Designing a minibinder against bacteriohemerythrin

The site on this Noviherbaspirillum bacteriohemerythrin poses a problem of mixed chemistry. Its largely helical surface sets methionines, leucines and a tryptophan beside arginines, histidines and acidic residues. A binder must cover the nonpolar patches without depriving their polar neighbors of hydrogen bonds. All structures and binding effects described here come from prediction rather than measurement.

Target sequence: MSDEDAARAGRYWSPQLSVGVDAVDACHRELLSELAALEDEQDAQFADRYTGFVARVERDFREEEALMERTAFSGLHGHREQHARMLGGLHHVARQVMAGDLAAGRDLVAMLPGWFMLHIATMDGALAAGVSTPARETPA

Starting binder, 64 residues: MSLLDRLLKKAEEMLNNFDKEFKYFAYDKDGNYLSDEEYKKYKKKYKKEIKKFRKRLKELLKKQ

Folding the sequences together gives this model.
Amino acid sequence: MSDEDAARAGRYWSPQLSVGVDAVDACHRELLSELAALEDEQDAQFADRYTGFVARVERDFREEEALMERTAFSGLHGHREQHARMLGGLHHVARQVMAGDLAAGRDLVAMLPGWFMLHIATMDGALAAGVSTPARETPA
Amino acid sequence: MSLLDRLLKKAEEMLNNFDKEFKYFAYDKDGNYLSDEEYKKYKKKYKKEIKKFRKRLKELLKKQ
């Protein structure tokens, strides 16, 4: 990992965002790193990196929801709803980006770090118990 | 700035500029507009959840 990649990996991630499940934390950390890389991307490559990012979000949300199903997480319905609304925004704006409106893409991307931080913090209840939460884990 | 302070700041920004911040949530999973009824229902629900979380953050910060 280059020095630039390491700096991007830490731009939005902190250990206080941990949900107590290593696999989920790793996914969150990587997603936030890719978000930082997308923010830094030049106009010429932005559309390709944006669509790759959307595909990553789709995959990560699907896997997170599957984990919540397996562990009977009580907040699954609300989680799915927030995921669907964000994906809706990402897909709508993707059409604009692919038509050449990069500003629409950059405007949405500027809002995403705050959204992901709030989403992670609200959906697992970590802040109710301080800085870490009892996570619903995949059965061994 | 602590994670709790950053989260509180973002929650307050979202509430203070709610229509601007919320515009990206007007779409179904395929990127098409939600019906007016679905949009209004989700908007009210989301605002309520952010207000509840802001109150929680203030309580946690007060204990630190």
């Amino acid at each position: 990992m280059s020095d630039e990649d390491a700096a991007r990996a830490g731009r939005y991630w902190s250990p206080q965002l941990s949900v107590g499940v290593d696999a989920v934390d790793a996914c969150h950390r990587e997603l936030l790193s890719e978000l930082a890389a997308l923010e830094d991307e030049q106009d010429a490559q932005f559309a390709d990196r944006y669509t790759g990012f959307v595909a990553r979000v789709e995959r990560d949300f699907r896997e997170e929801e599957a984990l919540m199903e397996r562990t009977a997480f009580s907040g699954l319905h609300g989680h799915r709803e927030q995921h669907a609304r964000m994906l809706g925004g990402l897909h709508h704006v993707a059409r604009q980006v692919m038509a050449g409106d990069l500003a629409a893409g950059r405007d949405l991307v500027a809002m995403l770090p705050g959204w992901f931080m709030l989403h992670i913090a609200t959906m697992d209840g970590a802040l109710a118990a301080g800085v870490s939460t009892p996570a619903r884990e995949t059965p061994a | 700035m602590s994670l709790l302070d950053r989260l509180l700041k973002k929650a307050e920004e979202m509430l203070n500029n709610f229509d601007k911040e919320f515009k990206y949530f007007a779409y179904d999973k395929d990127g098409n507009y939600l019906s007016d009824e679905e949009y209004k229902k989700y908007k009210k629900k989301y605002k309520k959840e952010i207000k509840k979380f802001r109150k929680r953050l203030k309580e946690l910060l007060k204990k630190q």

The binder meets the target with two helices and the loop between them. Each variant is made from the best design so far, called the template, and compared with it. Changed residues always belong to the binder.

Computationally, the binder carrying Y24->F and Y27->F binds far less favorably than the template. Y24, in the first helix, lies against target V93, L108 and M111, while loop residue Y27 covers target G88 and H92. The variant has no reliable pose. Both rings lose only a hydroxyl, so at least one of these groups may matter.

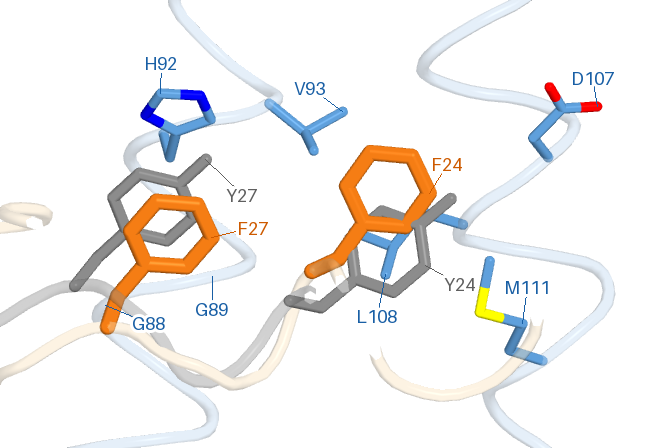
Y24->F and Y27->F near target H92, V93 and M111, with old side chains gray, new ones orange and target residues blue. Each close-up shows one of several predicted models, with close polar atoms joined by dashes; some don't hold up in repeat predictions, and the text doesn't count them.

With D28->P and K45->E, the binder is predicted to underperform the template by a wide margin. Loop residue D28 only grazes the target, but K45, in the second helix, forms a salt bridge with target E81. No dependable pose emerges. Glutamate could turn that attraction into repulsion, and proline could distort the loop.

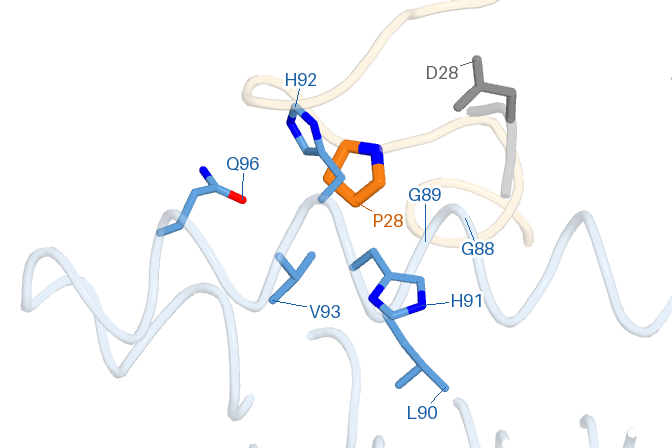
D28->P near target G88, H91 and H92, with the variant laid onto the earlier pose.

K10->D and M14->L loosen the predicted hold on the target. These first-helix positions originally touch target G114 and L118, respectively. The binder now sits differently, with D10 forming a salt bridge to target R85 and L14 meeting target W115. The new charge pair apparently cannot make up for the original arrangement.

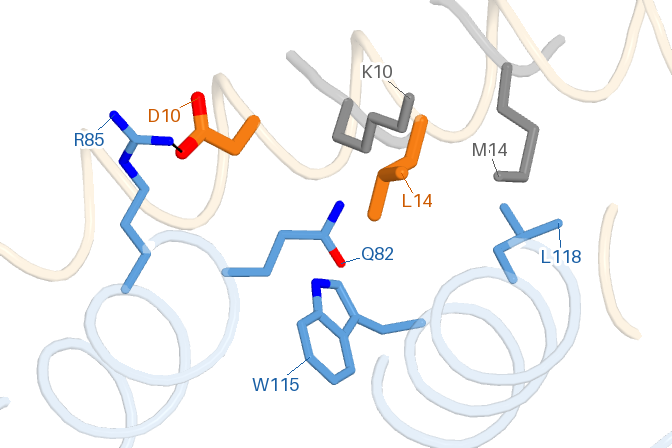
K10->D and M14->L near target R85, W115 and L118, with the old binder laid onto the new pose.

Modelled with the target, the K29->Y, G31->E variant appears a much weaker binder. In the loop, Y29 settles against target A84, which lysine only brushed. However, E31 loses glycine's backbone hydrogen bonds to target H92 and R95, and binder Y27 loses its backbone bond to target R85. The loop may need glycine's conformational freedom.

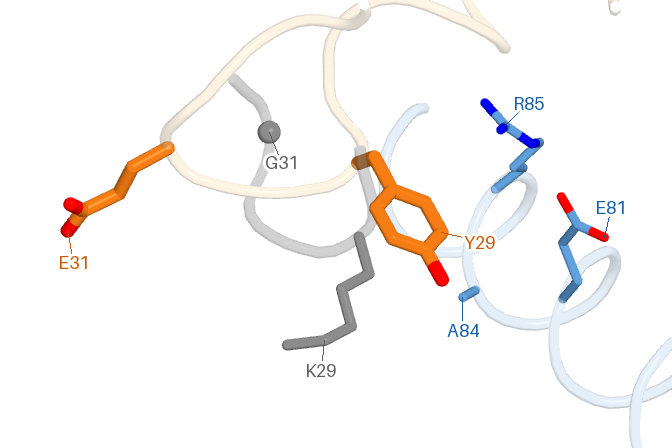
K29->Y and G31->E near target A84 and R85, with the old binder laid onto the new pose.

For R6->Q with Y24->F, the prediction is weaker binding. In the first helix, the shorter Q6 nearly loses arginine's contact with target M117. F24 keeps tyrosine's nonpolar partners and adds target D107, though it has no hydroxyl to offer that carboxylate. Either change could be responsible.

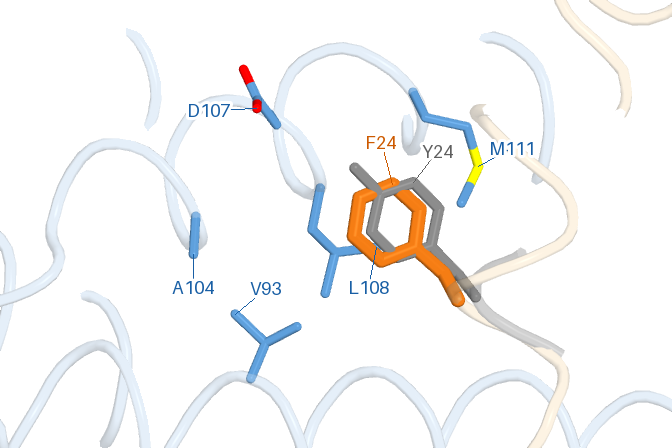
Y24->F near target V93, D107, L108 and M111.

In the calculation, Y24->F with Y46->F compares unfavorably with the template. F24 again keeps its partners and adds target D107, while F46, in the second helix, gives up tyrosine's faint contact with target Q82 and W115. Repeated losses cast suspicion on F24, although it is never tested alone.

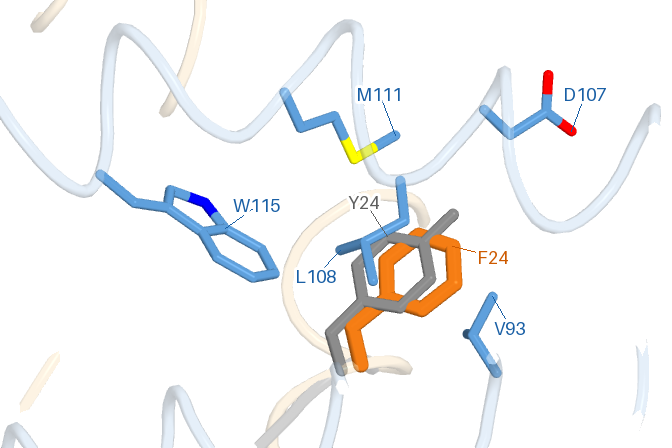
Y24->F beside target D107, L108 and M111.

The binder bearing F25->I and L34->Q is expected to underperform the template. F25, in the first helix, spans target R85, M86, M111 and W115, whereas I25 scarcely reaches R85. In the loop, Q34 loses leucine's contact with that arginine, and Y27 loses its backbone bond to it. New polar links from binder K23 and Y24 to target D107 seem not to compensate.

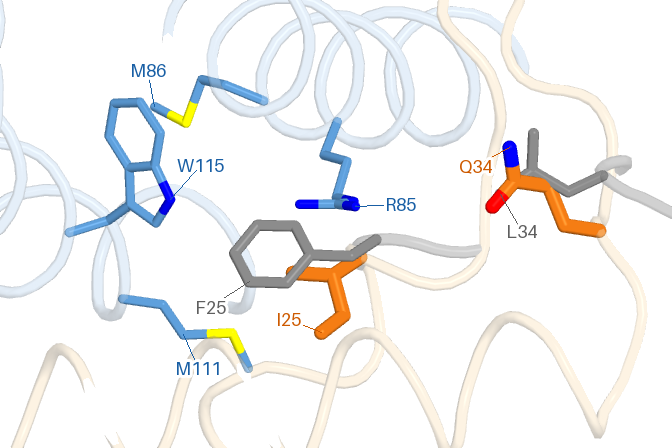
F25->I and L34->Q near target R85, M86 and W115.

N32->L and F53->Y leave the computed hold far looser, with no trustworthy pose. Leucine cannot reproduce the side-chain hydrogen bonding of loop residue N32, which bonds to target R95. F53, in the second helix, rests on target L118, A121 and T122, where an added hydroxyl may be hard to accommodate.

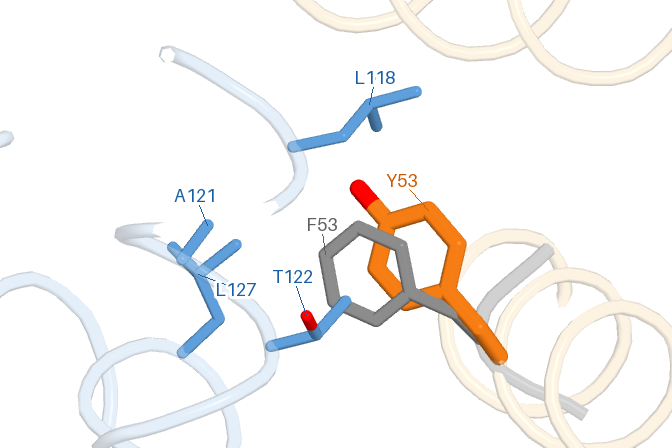
F53->Y near target L118, A121 and T122, with the variant laid onto the earlier pose.

The G31->W, L34->Y variant looks a much weaker binder in the model and finds no reliable pose. Large rings replace the glycine bonded to target H92 and R95 and the leucine against target R85. Crowding is plausible, and both replacements of G31 fit a need for glycine there.

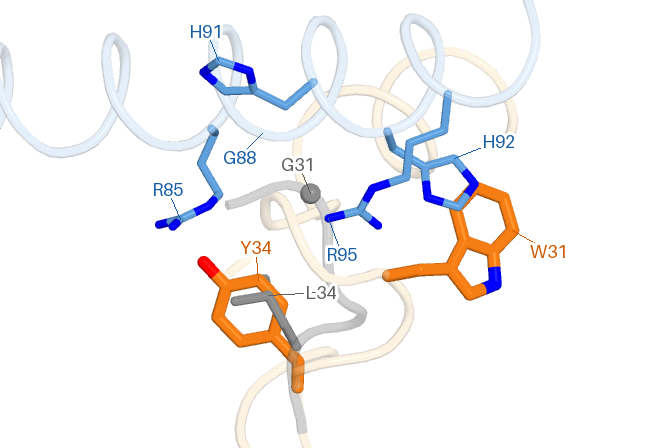
G31->W and L34->Y near target R85, H92 and R95, with the variant laid onto the earlier pose.

With F25->L and Y27->H, predicted binding is far worse. Both side chains shrink, one at the patch around target M86 and W115, the other over target G88 and H92. Without a dependable pose, the contacts cannot show whether one change or the combination causes the loss.

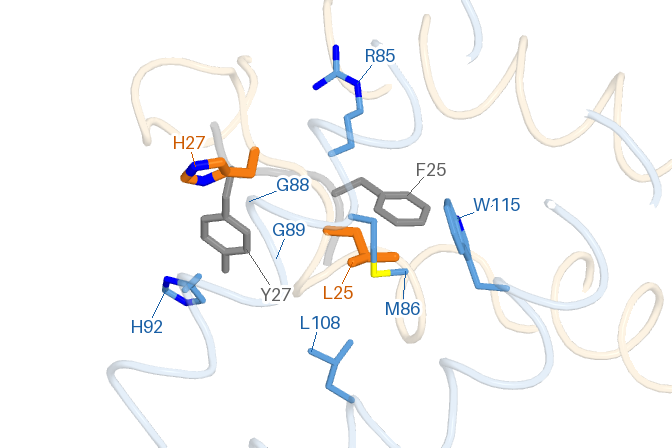
F25->L and Y27->H near target M86, G88, H92 and W115.

Computationally, R6->Y with Y27->V binds less favorably than the template. Y6 adds target G114 to its contact with M117, and V27 keeps tyrosine's packing partners and backbone bond to target R85. Elsewhere, some contacts form, but binder F25 leaves target R85 and M111, and binder Y42 leaves target E81. The cost may lie in this rearrangement.

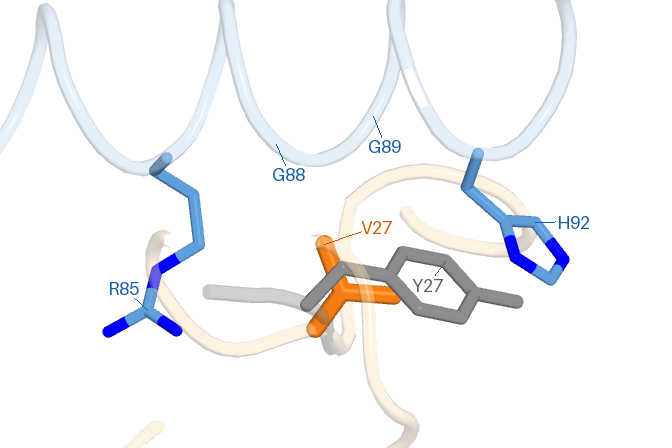
Y27->V near target R85, G88 and H92.

A binder with Y24->K and F25->E is predicted to fall far short of the template, and no credible pose is found. Charged groups replace the rings that cover target V93, L108, M111 and W115. Burying charges on so nonpolar a surface probably costs too much in lost hydration.

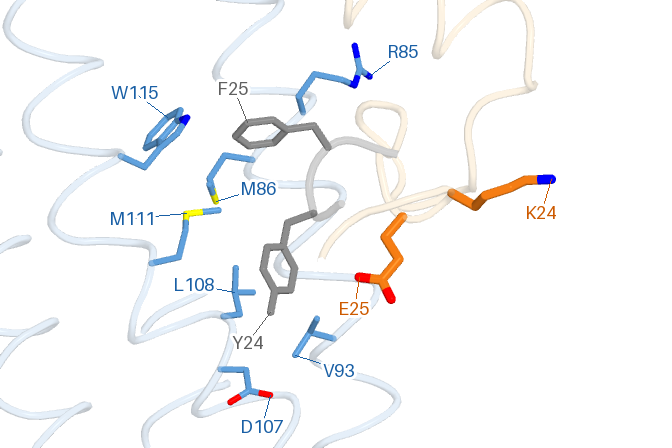
Y24->K and F25->E near target L108, M111 and W115, with the variant laid onto the earlier pose.

L3->F and E21->V tighten the predicted hold. In the first helix, F3 keeps leucine's contacts with target Q16 and L17 and reaches S14. V21 rests on target M111, which glutamate hardly touched, and binder M14 gains target W115. Better nonpolar coverage is a likely explanation, though credit cannot be divided. This variant becomes the template.

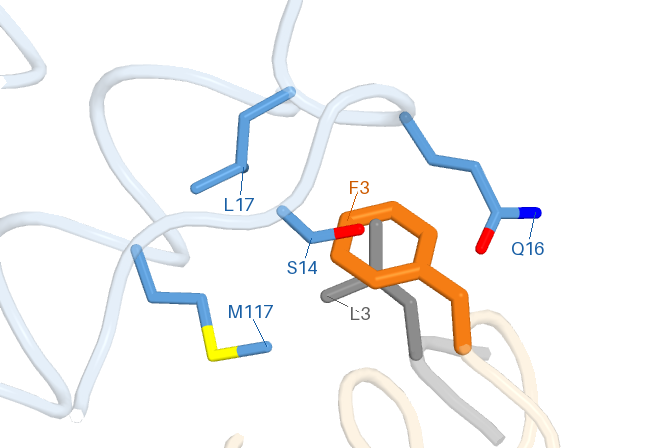
L3->F near target S14, Q16 and L17.

Modelled in the complex, the K10->Y, F25->L variant appears a stronger binder. Lysine touches target G114 and L118, and Y10 extends this to P113 and M117, plausibly because a flat ring can lie close over glycine. L25 gives up target M111, which binder V21 already touches, but keeps R85, M86 and W115. Leucine is therefore acceptable in this setting, despite its earlier result with H27. Both changes are carried forward.

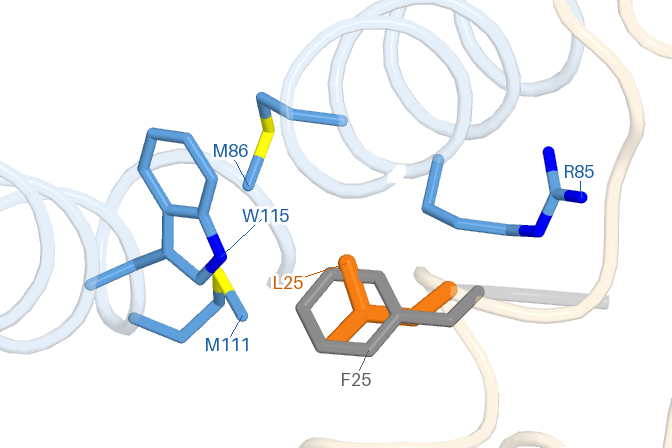
F25->L near target R85, M86, M111 and W115.

For Y24->E with L25->V, the prediction is much weaker binding, with no reliable pose. Glutamate would put a charge on tyrosine's nonpolar patch, close to the like charge of target D107. Valine, branched near the backbone like isoleucine, may fail to reach target M86 and W115.

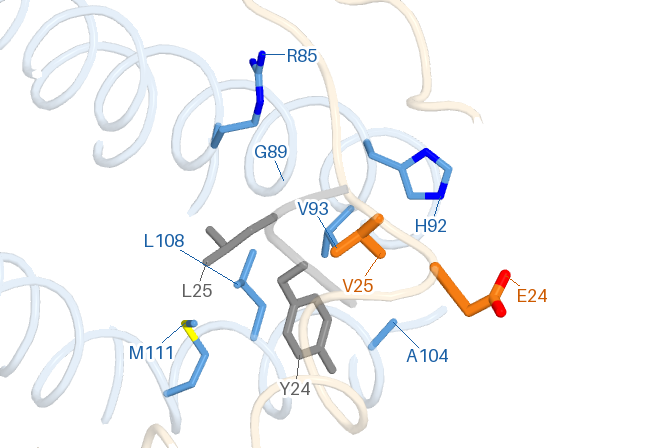
Y24->E and L25->V near target R85, V93 and L108, with the variant laid onto the earlier pose.

In the calculation, Y27->H with K29->R binds comparably to the template. H27 keeps tyrosine's packing and backbone bond but loses its hydrogen bond to target H92. R29 stays on target A84, adds L87 and a salt bridge to E65, and loses the backbone bond to H91. Gains and losses may cancel, and the template is retained.

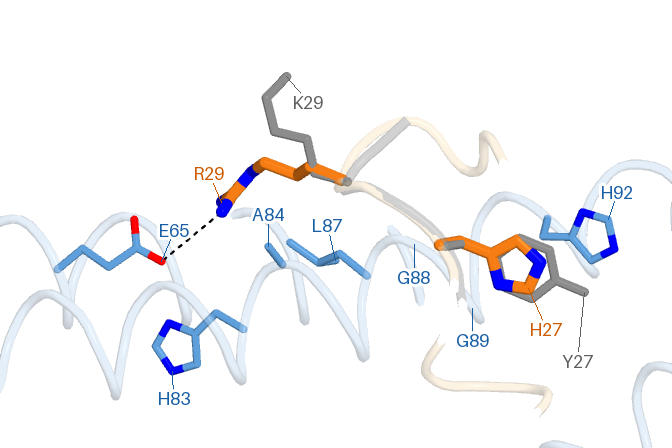
Y27->H and K29->R near target E65, A84, L87 and H92.

The binder carrying Y24->N and L25->F is expected to underperform the template greatly. N24 keeps target L108 and M111 but loses V93 and D107, while F25 trades target W115 for L108 and L112. Binder G31 also loses its bond to target H92. Since phenylalanine served at position 25 in the starting design, the small asparagine is the likelier cause.

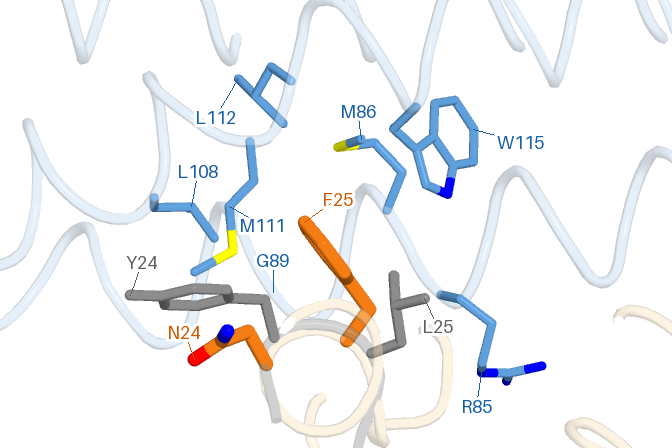
Y24->N and L25->F near target L108, M111, L112 and W115.

K29->E and E49->H leave the computed hold tighter. E29 keeps lysine's contact with target A84 and backbone bond to H91, and adds L87. In the second helix, E49 only skims target Q82 and M123, whereas H49 hydrogen-bonds to Q82 and T122 and lies against the threonine. Histidine seems well suited to this polar spot, though neither change is isolated. Both are kept.

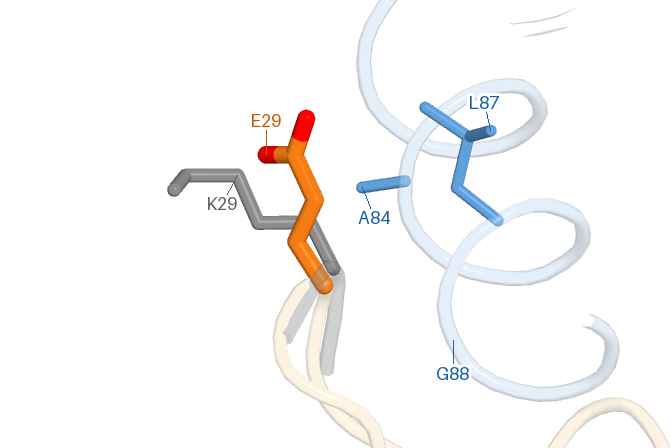
K29->E near target A84, L87 and G88.

This variant is the best overall and is predicted to bind far better than the starting design. It combines L3->F, K10->Y, E21->V, F25->L, K29->E and E49->H.

Final sequence: MSFLDRLLKYAEEMLNNFDKVFKYLAYDEDGNYLSDEEYKKYKKKYKKHIKKFRKRLKELLKKQ

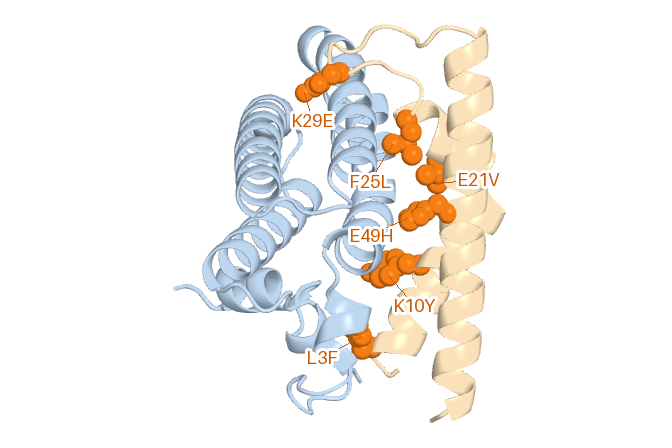
The final complex, with the target pale blue, the binder pale orange and side chains that differ from the start as orange spheres.

The predictions favor broad nonpolar coverage with well-placed polar bonds around it, although paired changes make each assignment an inference. In the binder's first helix, F3 and Y10 supply rings for target L17 and the P113 to L118 stretch, and L7, M14 and V21 cover target M117, W115 and M111, respectively. Position 24 favors tyrosine against target V93, D107 and L108, and position 25 leucine or phenylalanine against target M86 and W115.

The binder's loop relies on backbone bonds from positions 27, 29 and 31 to target R85, H91, H92 and R95. Glycine is favored at 31, tyrosine or, in some settings, histidine at 27, and leucine at 34, while 29 accepts either charge. In the second helix, K45 complements target E81, H49 bonds to target Q82 and T122, and F53 covers target L118 and A121.

The models argue against replacing binder Y24, putting charged or beta-branched residues at 25, adding a side chain at 31, or reversing the charge at 45. A new salt bridge is not enough to improve predicted binding when the surrounding packing or loop bonds are lost.